# Designing a minibinder for a LysR family transcriptional regulator

The target is a LysR family transcriptional regulator from *Neisseria gonorrhoeae*.

Target sequence: MSGEILSRIQHKTLHGGFILGNAAQGGIRSVFLQNLTYALICPQSQYSRLTRSLPQSLQECVWIEMSGVSGSRKHLHQFWRSNRLSPKKQILCDYPQTLIDLVAGGIGVAMVQGNKAEAAAKEGAGVAIIESCRHSMPLNFIYAEEYEDNPHVSLLLECVEKVWGVQAVQPPVVSDN

Starting minibinder: MEFIITEEDLADFNFYDLRKENPKEARARLEAIVRKLKKMAEEDDDESEVYRRYIAALKALLKRLGAS

The predicted pose of the binder on its target:
């Protein structure tokens, strides 16, 4: 399903949408909104051992995940594939604080949204961030160029820009030809 | 490349027919999208801020389309 919204915009079955990643290509306008950052957290007591031989050291870890459907699970599985990991030990949690407490208690590692990782890794908490496994992806709002002059698309875009506190790439001031 | 909000969650209404619909129907469709996004924000804690910001943008759009 990856890329389906972009394909539908190109084939005029959907006029715009949100995409995680770069969508710069002909016929598509893209408005950068923010970076989304995820980070790997681990027990402080295991930090030196784990970071010494990344990513292979992560293969035998217990991985703590939120149960149900979440963006972090999709992101985590992509991380595993990209690093050729096939973890066999997983724990599912229903509450985010339980996940953090298990990491602090030395039970396993987890991938969490960056601001949650920073909060969890406060001094004395027993949690460390493995910075080399931190990464960001841009969130963009995209739409087909042919709808740039559409009043309703312009209105929605203005609302999106205001909410995110961003300004889209200025359209040409003078259109010659 | 990965979309955060699927086409099912956006419904083709996101941009598709705003010009062709009467204000009452357009409002009803946008309100339905907002309700679905609120549920997704409750279920997906990791990206809940993105969903909330889009909800805010859609509510602002609703005010500008339905102002009387």
């Amino acid at each position: 399903m990856s890329g389906e919204i972009l394909s539908r915009i190109q084939h005029k079955t959907l006029h715009g949408g949100f995409i995680l990643g770069n969508a710069a290509q002909g016929g598509i306008r893209s408005v950068f909104l923010q970076n989304l950052t995820y980070a790997l957290i681990c027990p402080q007591s295991q930090y030196s051992r784990l970071t010494r031989s990344l990513p292979q050291s992560l293969q035998e870890c217990v991985w703590i995940e939120m149960s149900g459907v979440s963006g972090s699970r999709k992101h985590l599985h992509q991380f595993w594939r990209s690093n050729r990991l096939s973890p066999k030990k997983q724990i599912l949690c229903d509450y985010p604080q339980t996940l953090i407490d298990l990491v602090a208690g030395g039970i396993g590692v987890a991938m969490v949204q960056g601001n949650k990782a920073e909060a969890a890794a406060k001094e004395g908490a027993g949690v460390a961030i493995i910075e080399s496994c931190r990464h960001s992806m841009p969130l963009n709002f995209i739409y087909a160029e042919e709808y740039e002059d559409n009043p309703h698309v312009s209105l929605l875009l203005e609302c999106v820009e205001k909410v995110w506190g961003v300004q889209a790439v200025q359209p040409p001031v003078v259109s010659d030809n | 490349m990965e979309f955060i909000i699927t086409e099912e969650d956006l419904a083709d209404f996101n941009f598709y027919d705003l010009r062709k619909e009467n204000p009452k129907e357009a409002r009803a469709r946008l309100e339905a999208i907002v309700r679905k996004l609120k549920k997704m924000a409750e279920e997906d804690d990791d990206e809940s801020e993105v969903y909330r910001r889009y909800i805010a943008a859609l509510k602002a759009l609703l005010k500008r389309l339905g102002a009387s």

All structures and binding changes described here are computational predictions, not measurements.

## The second helix and the N-terminal strands

The first step, A56Q with A60V in the binder's second helix, is predicted to weaken binding. The two alanines lie against the target's Val163 and Cys159, respectively, and the variant has no reliable pose. Crowding is plausible, but cannot be assigned to either mutation.

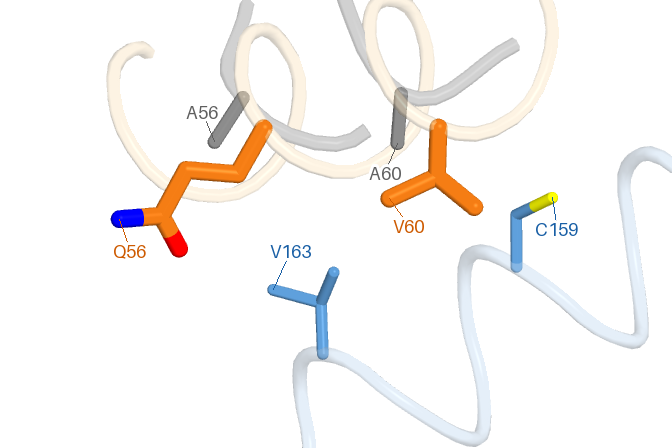
A56Q and A60V beside target Cys159 and Val163, with old side chains in gray, new ones in orange and target residues in blue. Dashes in these pictures mark polar contacts in a single prediction; the text follows the consensus of the predictions, so the two can differ.

T6D and A11L, in the binder's first and second strands, leave predicted affinity about the same. Position 6 trades one marginal contact for another, while Leu11 grazes target Leu36 and Leu139. The pose shifts and binder Glu7 loses its salt bridge to target Arg8. The starting design remains the baseline.

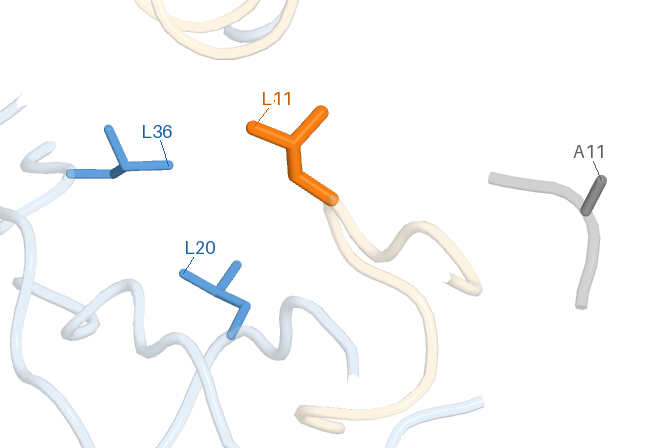
A11L with target Leu20 and Leu36.

With I4S and D46E, predicted affinity is lower. In the baseline, the binder's strand residue Ile4 rests on target Leu20 and Leu139, and its loop residue Asp46 forms a hydrogen bond to target Ser72 and a salt bridge to Lys116. Serine removes hydrophobic surface and glutamate extends the charge outward, but without a dependable pose neither explanation can be checked.

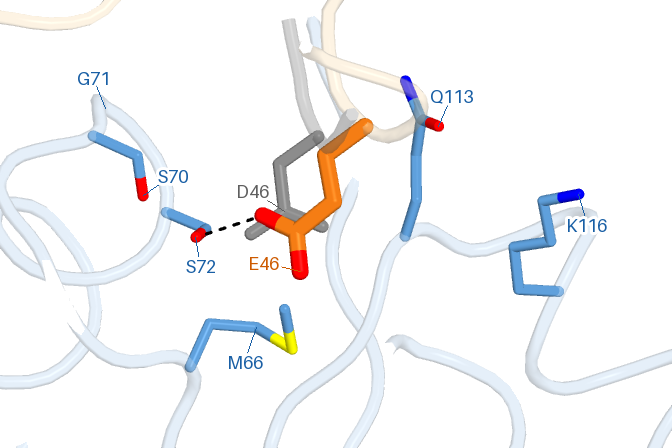
D46E with target Ser70, Gly71, Ser72, Gln113 and Lys116.

Combining E2I and D44L is predicted to weaken binding. Binder Glu2 pairs with target Leu20 through the backbone, and Asp44, in the loop, only brushes target Ser70 and Gly71. Both mutations replace an acid with a hydrophobic group. The variant cannot be placed with confidence, and the old contacts do not reveal why.

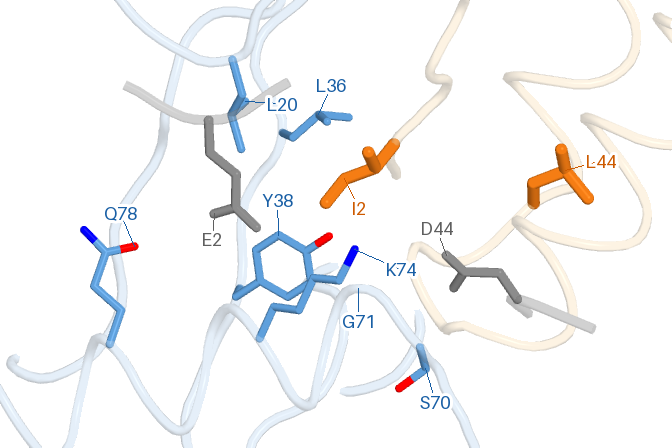
E2I and D44L on the earlier pose, with target Leu20, Tyr38, Ser70 and Gly71.

F3L with E7R makes little difference to predicted affinity. The pose shifts, and Leu3 retains none of the phenylalanine's packing on target Gly3, Ile5, Leu6 and Ile19. Arg7 lies on target Leu14, whereas the glutamate paired with target Arg8. Those original contacts appear dispensable.

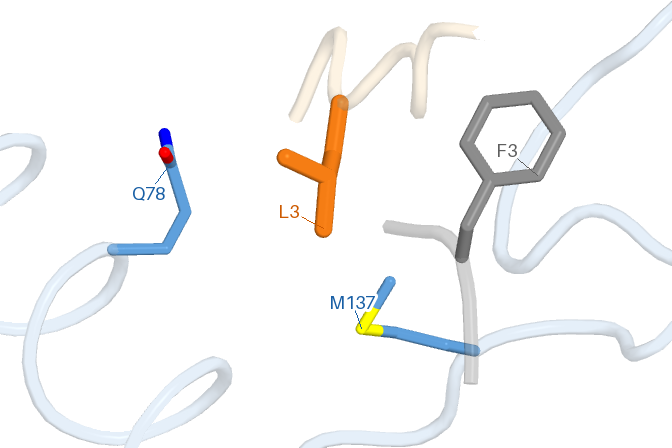
F3L with target Gln78 and Met137.

The next step, E7K with L10E, is predicted to strengthen binding and becomes the baseline. Neither new side chain contacts the target consistently. Replacing Glu7 removes its salt bridge to target Arg8 but also a likely repulsion from Glu4, and Leu10 had only marginal contacts to lose. The benefit may be indirect, since binder Asn14, Asp46 and Tyr54 now pack against target Leu14, Tyr38 and Trp164, respectively, although some other packing is lost.

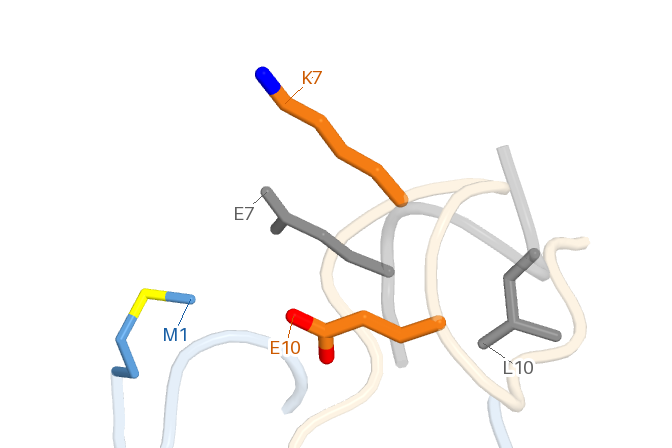
L10E and E7K with target Met1.

Predicted affinity is essentially unchanged by I4F and R53N, which are not kept. In a shifted pose, Phe4 is as peripheral as the isoleucine has become. Asn53, in the second helix, loses the arginine's hydrogen bond to target Gln34 but still lies on Val163 and Trp164, suggesting that the bond is not essential.

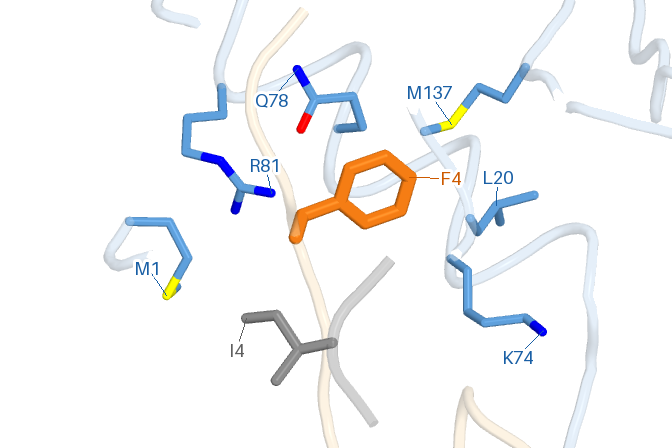
I4F with target Met1, Leu20, Lys74 and Gln78.

## The acidic loop and its neighbours

A11L together with D45E gives higher predicted affinity, and both enter the baseline. Binder Glu45 preserves the aspartate's packing on target Pro96 and salt bridge to Lys116. Leu11 lightly touches target Phe18, where alanine had no steady partner. As the pose shifts, binder Met1, Phe3 and Leu65 gain contacts with target His152, Leu156 and Leu155, respectively. A11L was part of a neutral pair earlier, so the gain may depend on Glu45 or the altered background.

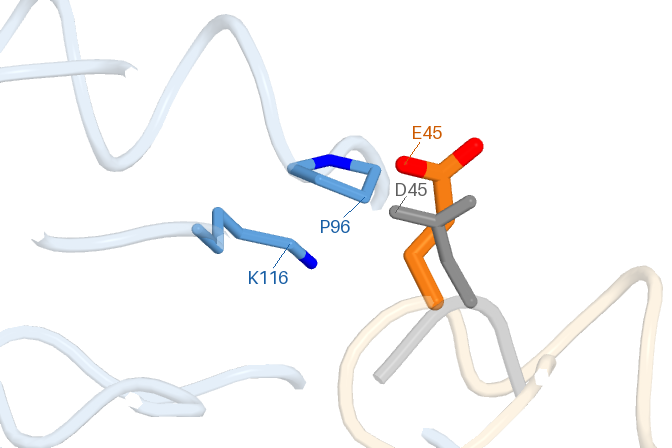
D45E with target Pro96 and Lys116.

E47I and R64M are predicted to weaken binding greatly. The binder's loop residue Glu47 hydrogen-bonds to target Tyr38, which isoleucine's side chain cannot do. In the second helix, Arg64 lies on target Leu155 and forms a salt bridge with Glu158, whereas methionine packs on Cys159 instead. Losing both polar interactions probably explains the decline, though their shares are unknown.

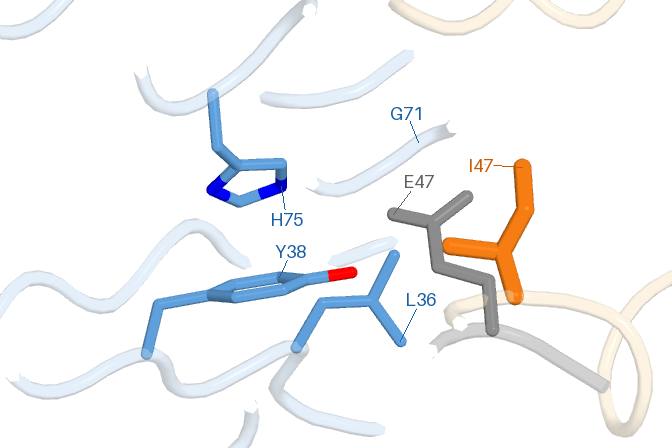
E47I with target Leu36, Tyr38, Gly71 and His75.

Predicted affinity is also far lower with E43R and R53T, and no credible pose emerges. Glu43, in the binder's first helix, only skims target Val69, while Arg53 contacts target Gln34, Val163 and Trp164. Because the Asn53 variant tolerated losing the Gln34 bond, other causes seem likelier, such as threonine's poor fit to a helix or the charge reversal beside the acidic loop.

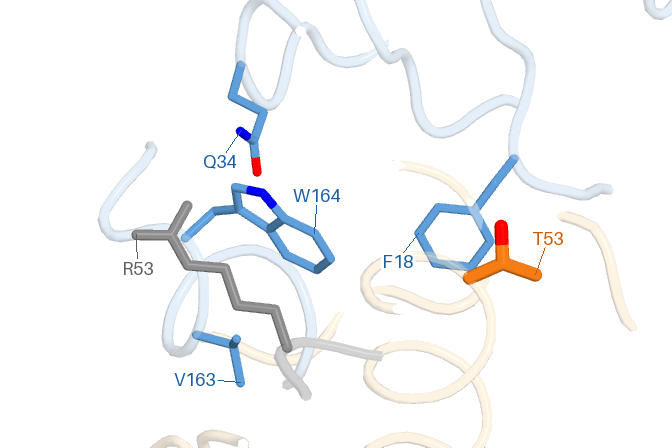
R53T on the earlier pose, with target Phe18, Gln34, Val163 and Trp164.

L11M with E45M lowers predicted affinity. Met11 loses the light contact with target Phe18. Met45 packs against target Met66, Pro96, Val112 and Lys116 and makes a backbone hydrogen bond to the lysine, but cannot form the salt bridge. The pose shifts and binder contacts with target His152 are lost. Extra packing apparently does not compensate for these losses.

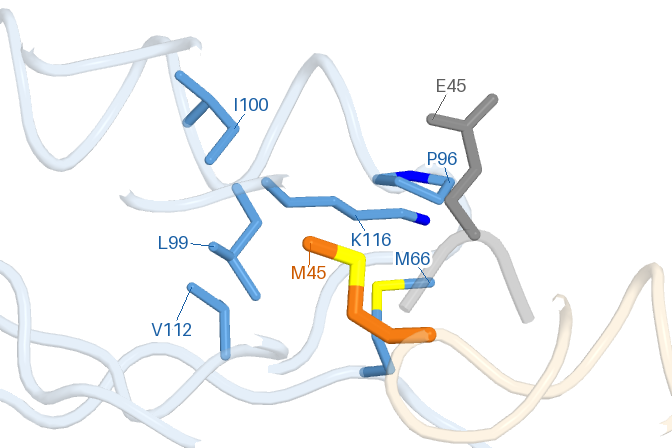
E45M with target Met66, Pro96, Val112 and Lys116.

## The surface around target Phe18 and Val163

F13Y and R19K, though conservative, are predicted to weaken binding sharply. In the binder's second strand, Phe13 lies on target Gly17 and Phe18, whereas Tyr13 packs on Leu156 and pairs with the backbone of His15 and Gly16. Neither residue at loop position 19 holds a contact, and binder Met1 leaves target His152. The hydroxyl may be costly in hydrophobic surroundings, but the contacts do not account for so large a drop.

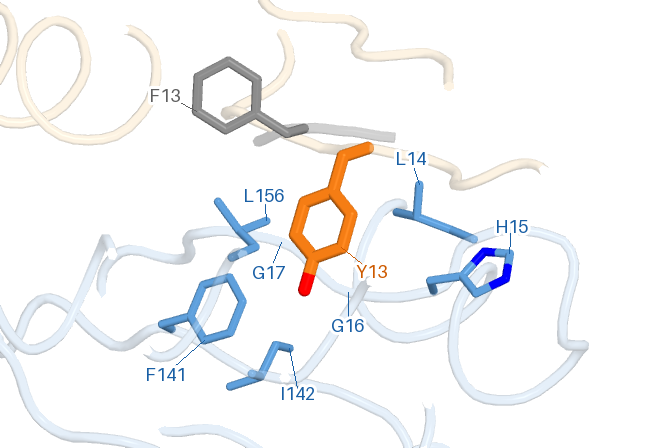
F13Y with target His15, Gly16, Gly17, Phe141 and Leu156.

For Y16F with A57I, predicted affinity is lower. Loop position 16 has no steady partner before or after. Ala57, in the second helix, touches target Val160, and isoleucine additionally reaches Phe18, Cys159, Val163 and Trp164. Meanwhile, binder Phe15 loses contact with target His15 and Val153, and Met1 with His152. The bulkier side chain may disturb the neighbouring fit.

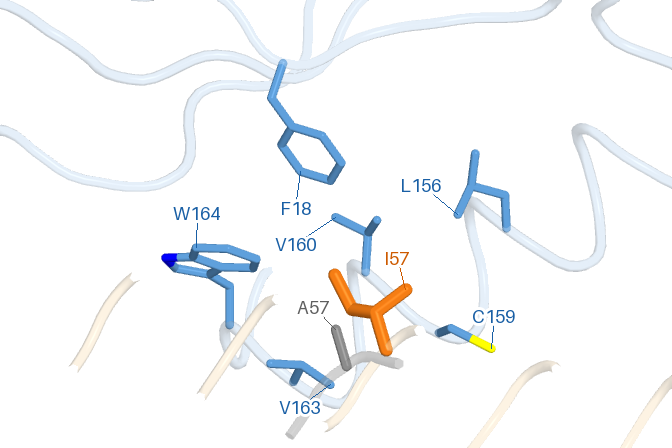
A57I with target Phe18, Cys159, Val160, Val163 and Trp164.

D12S and A56L are predicted to strengthen binding, giving a new baseline. The binder's strand residue Asp12 scarcely meets target Ile5 and Phe18, whereas the smaller, neutral serine settles against Ile5 and Leu14. Binder Thr6 also gains packing on target Ile5. Leu56 keeps the alanine's contact with target Val163 and offers more hydrophobic surface. Either mutation could supply the gain.

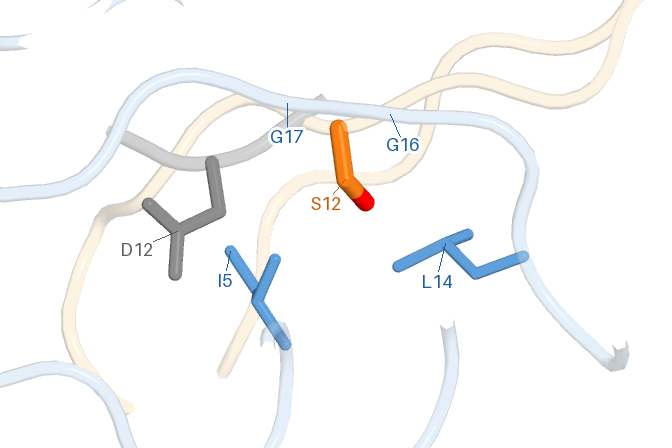
D12S with target Ile5, Leu14, Gly16 and Gly17.

R53K and L56E leave predicted affinity about level, so the baseline stands. Lys53 gives up the hydrogen bond to target Gln34 but still packs on Val163 and Trp164, and Glu56 remains on Val163. The aliphatic stems of these charged residues seem sufficient, suggesting that position 56 does not strictly need leucine.

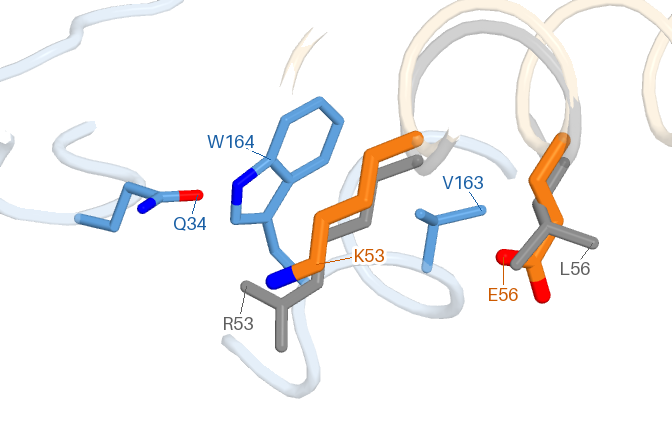
R53K and L56E with target Gln34, Val163 and Trp164.

## What the target asks of a binder

The best design carries E7K, L10E, A11L, D12S, D45E and A56L. Its modelled interface is confident, and its predicted affinity is far higher than that of the starting design.

Final sequence: MEFIITKEDELSFNFYDLRKENPKEARARLEAIVRKLKKMAEEDEDESEVYRRYILALKALLKRLGAS

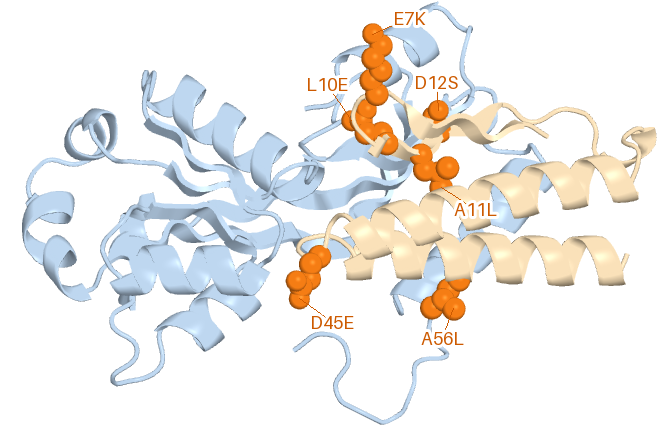
The final complex, with the target in pale blue, the binder in pale orange and the mutated side chains as orange spheres.

The predictions favor a binder strand paired with the target's backbone, Leu11 with target Phe18 and Phe13 with target His15 and Gly16. Phe13 also packs on target Phe141, Tyr143 and Leu156, and a small, neutral residue suits binder position 12.

Along the second helix, the favored design places Val50, Tyr54 and Leu61 on a hydrophobic target surface that includes Leu36, Phe18, Trp164 and Leu156, with alanines at positions 57 and 60 facing target Val160 and Cys159. Positions 53 and 56 accept several side chains that can rest on target Val163.

Around this core, the predictions favor an acid at binder position 45 for target Lys116, glutamate at 47 for target Tyr38, and arginine at 64 for target Glu158. They argue against making these residues hydrophobic, enlarging the two alanines, or using tyrosine at 13 or threonine at 53, even where contacts increase. Because every step paired two mutations, these preferences for individual positions remain inferences.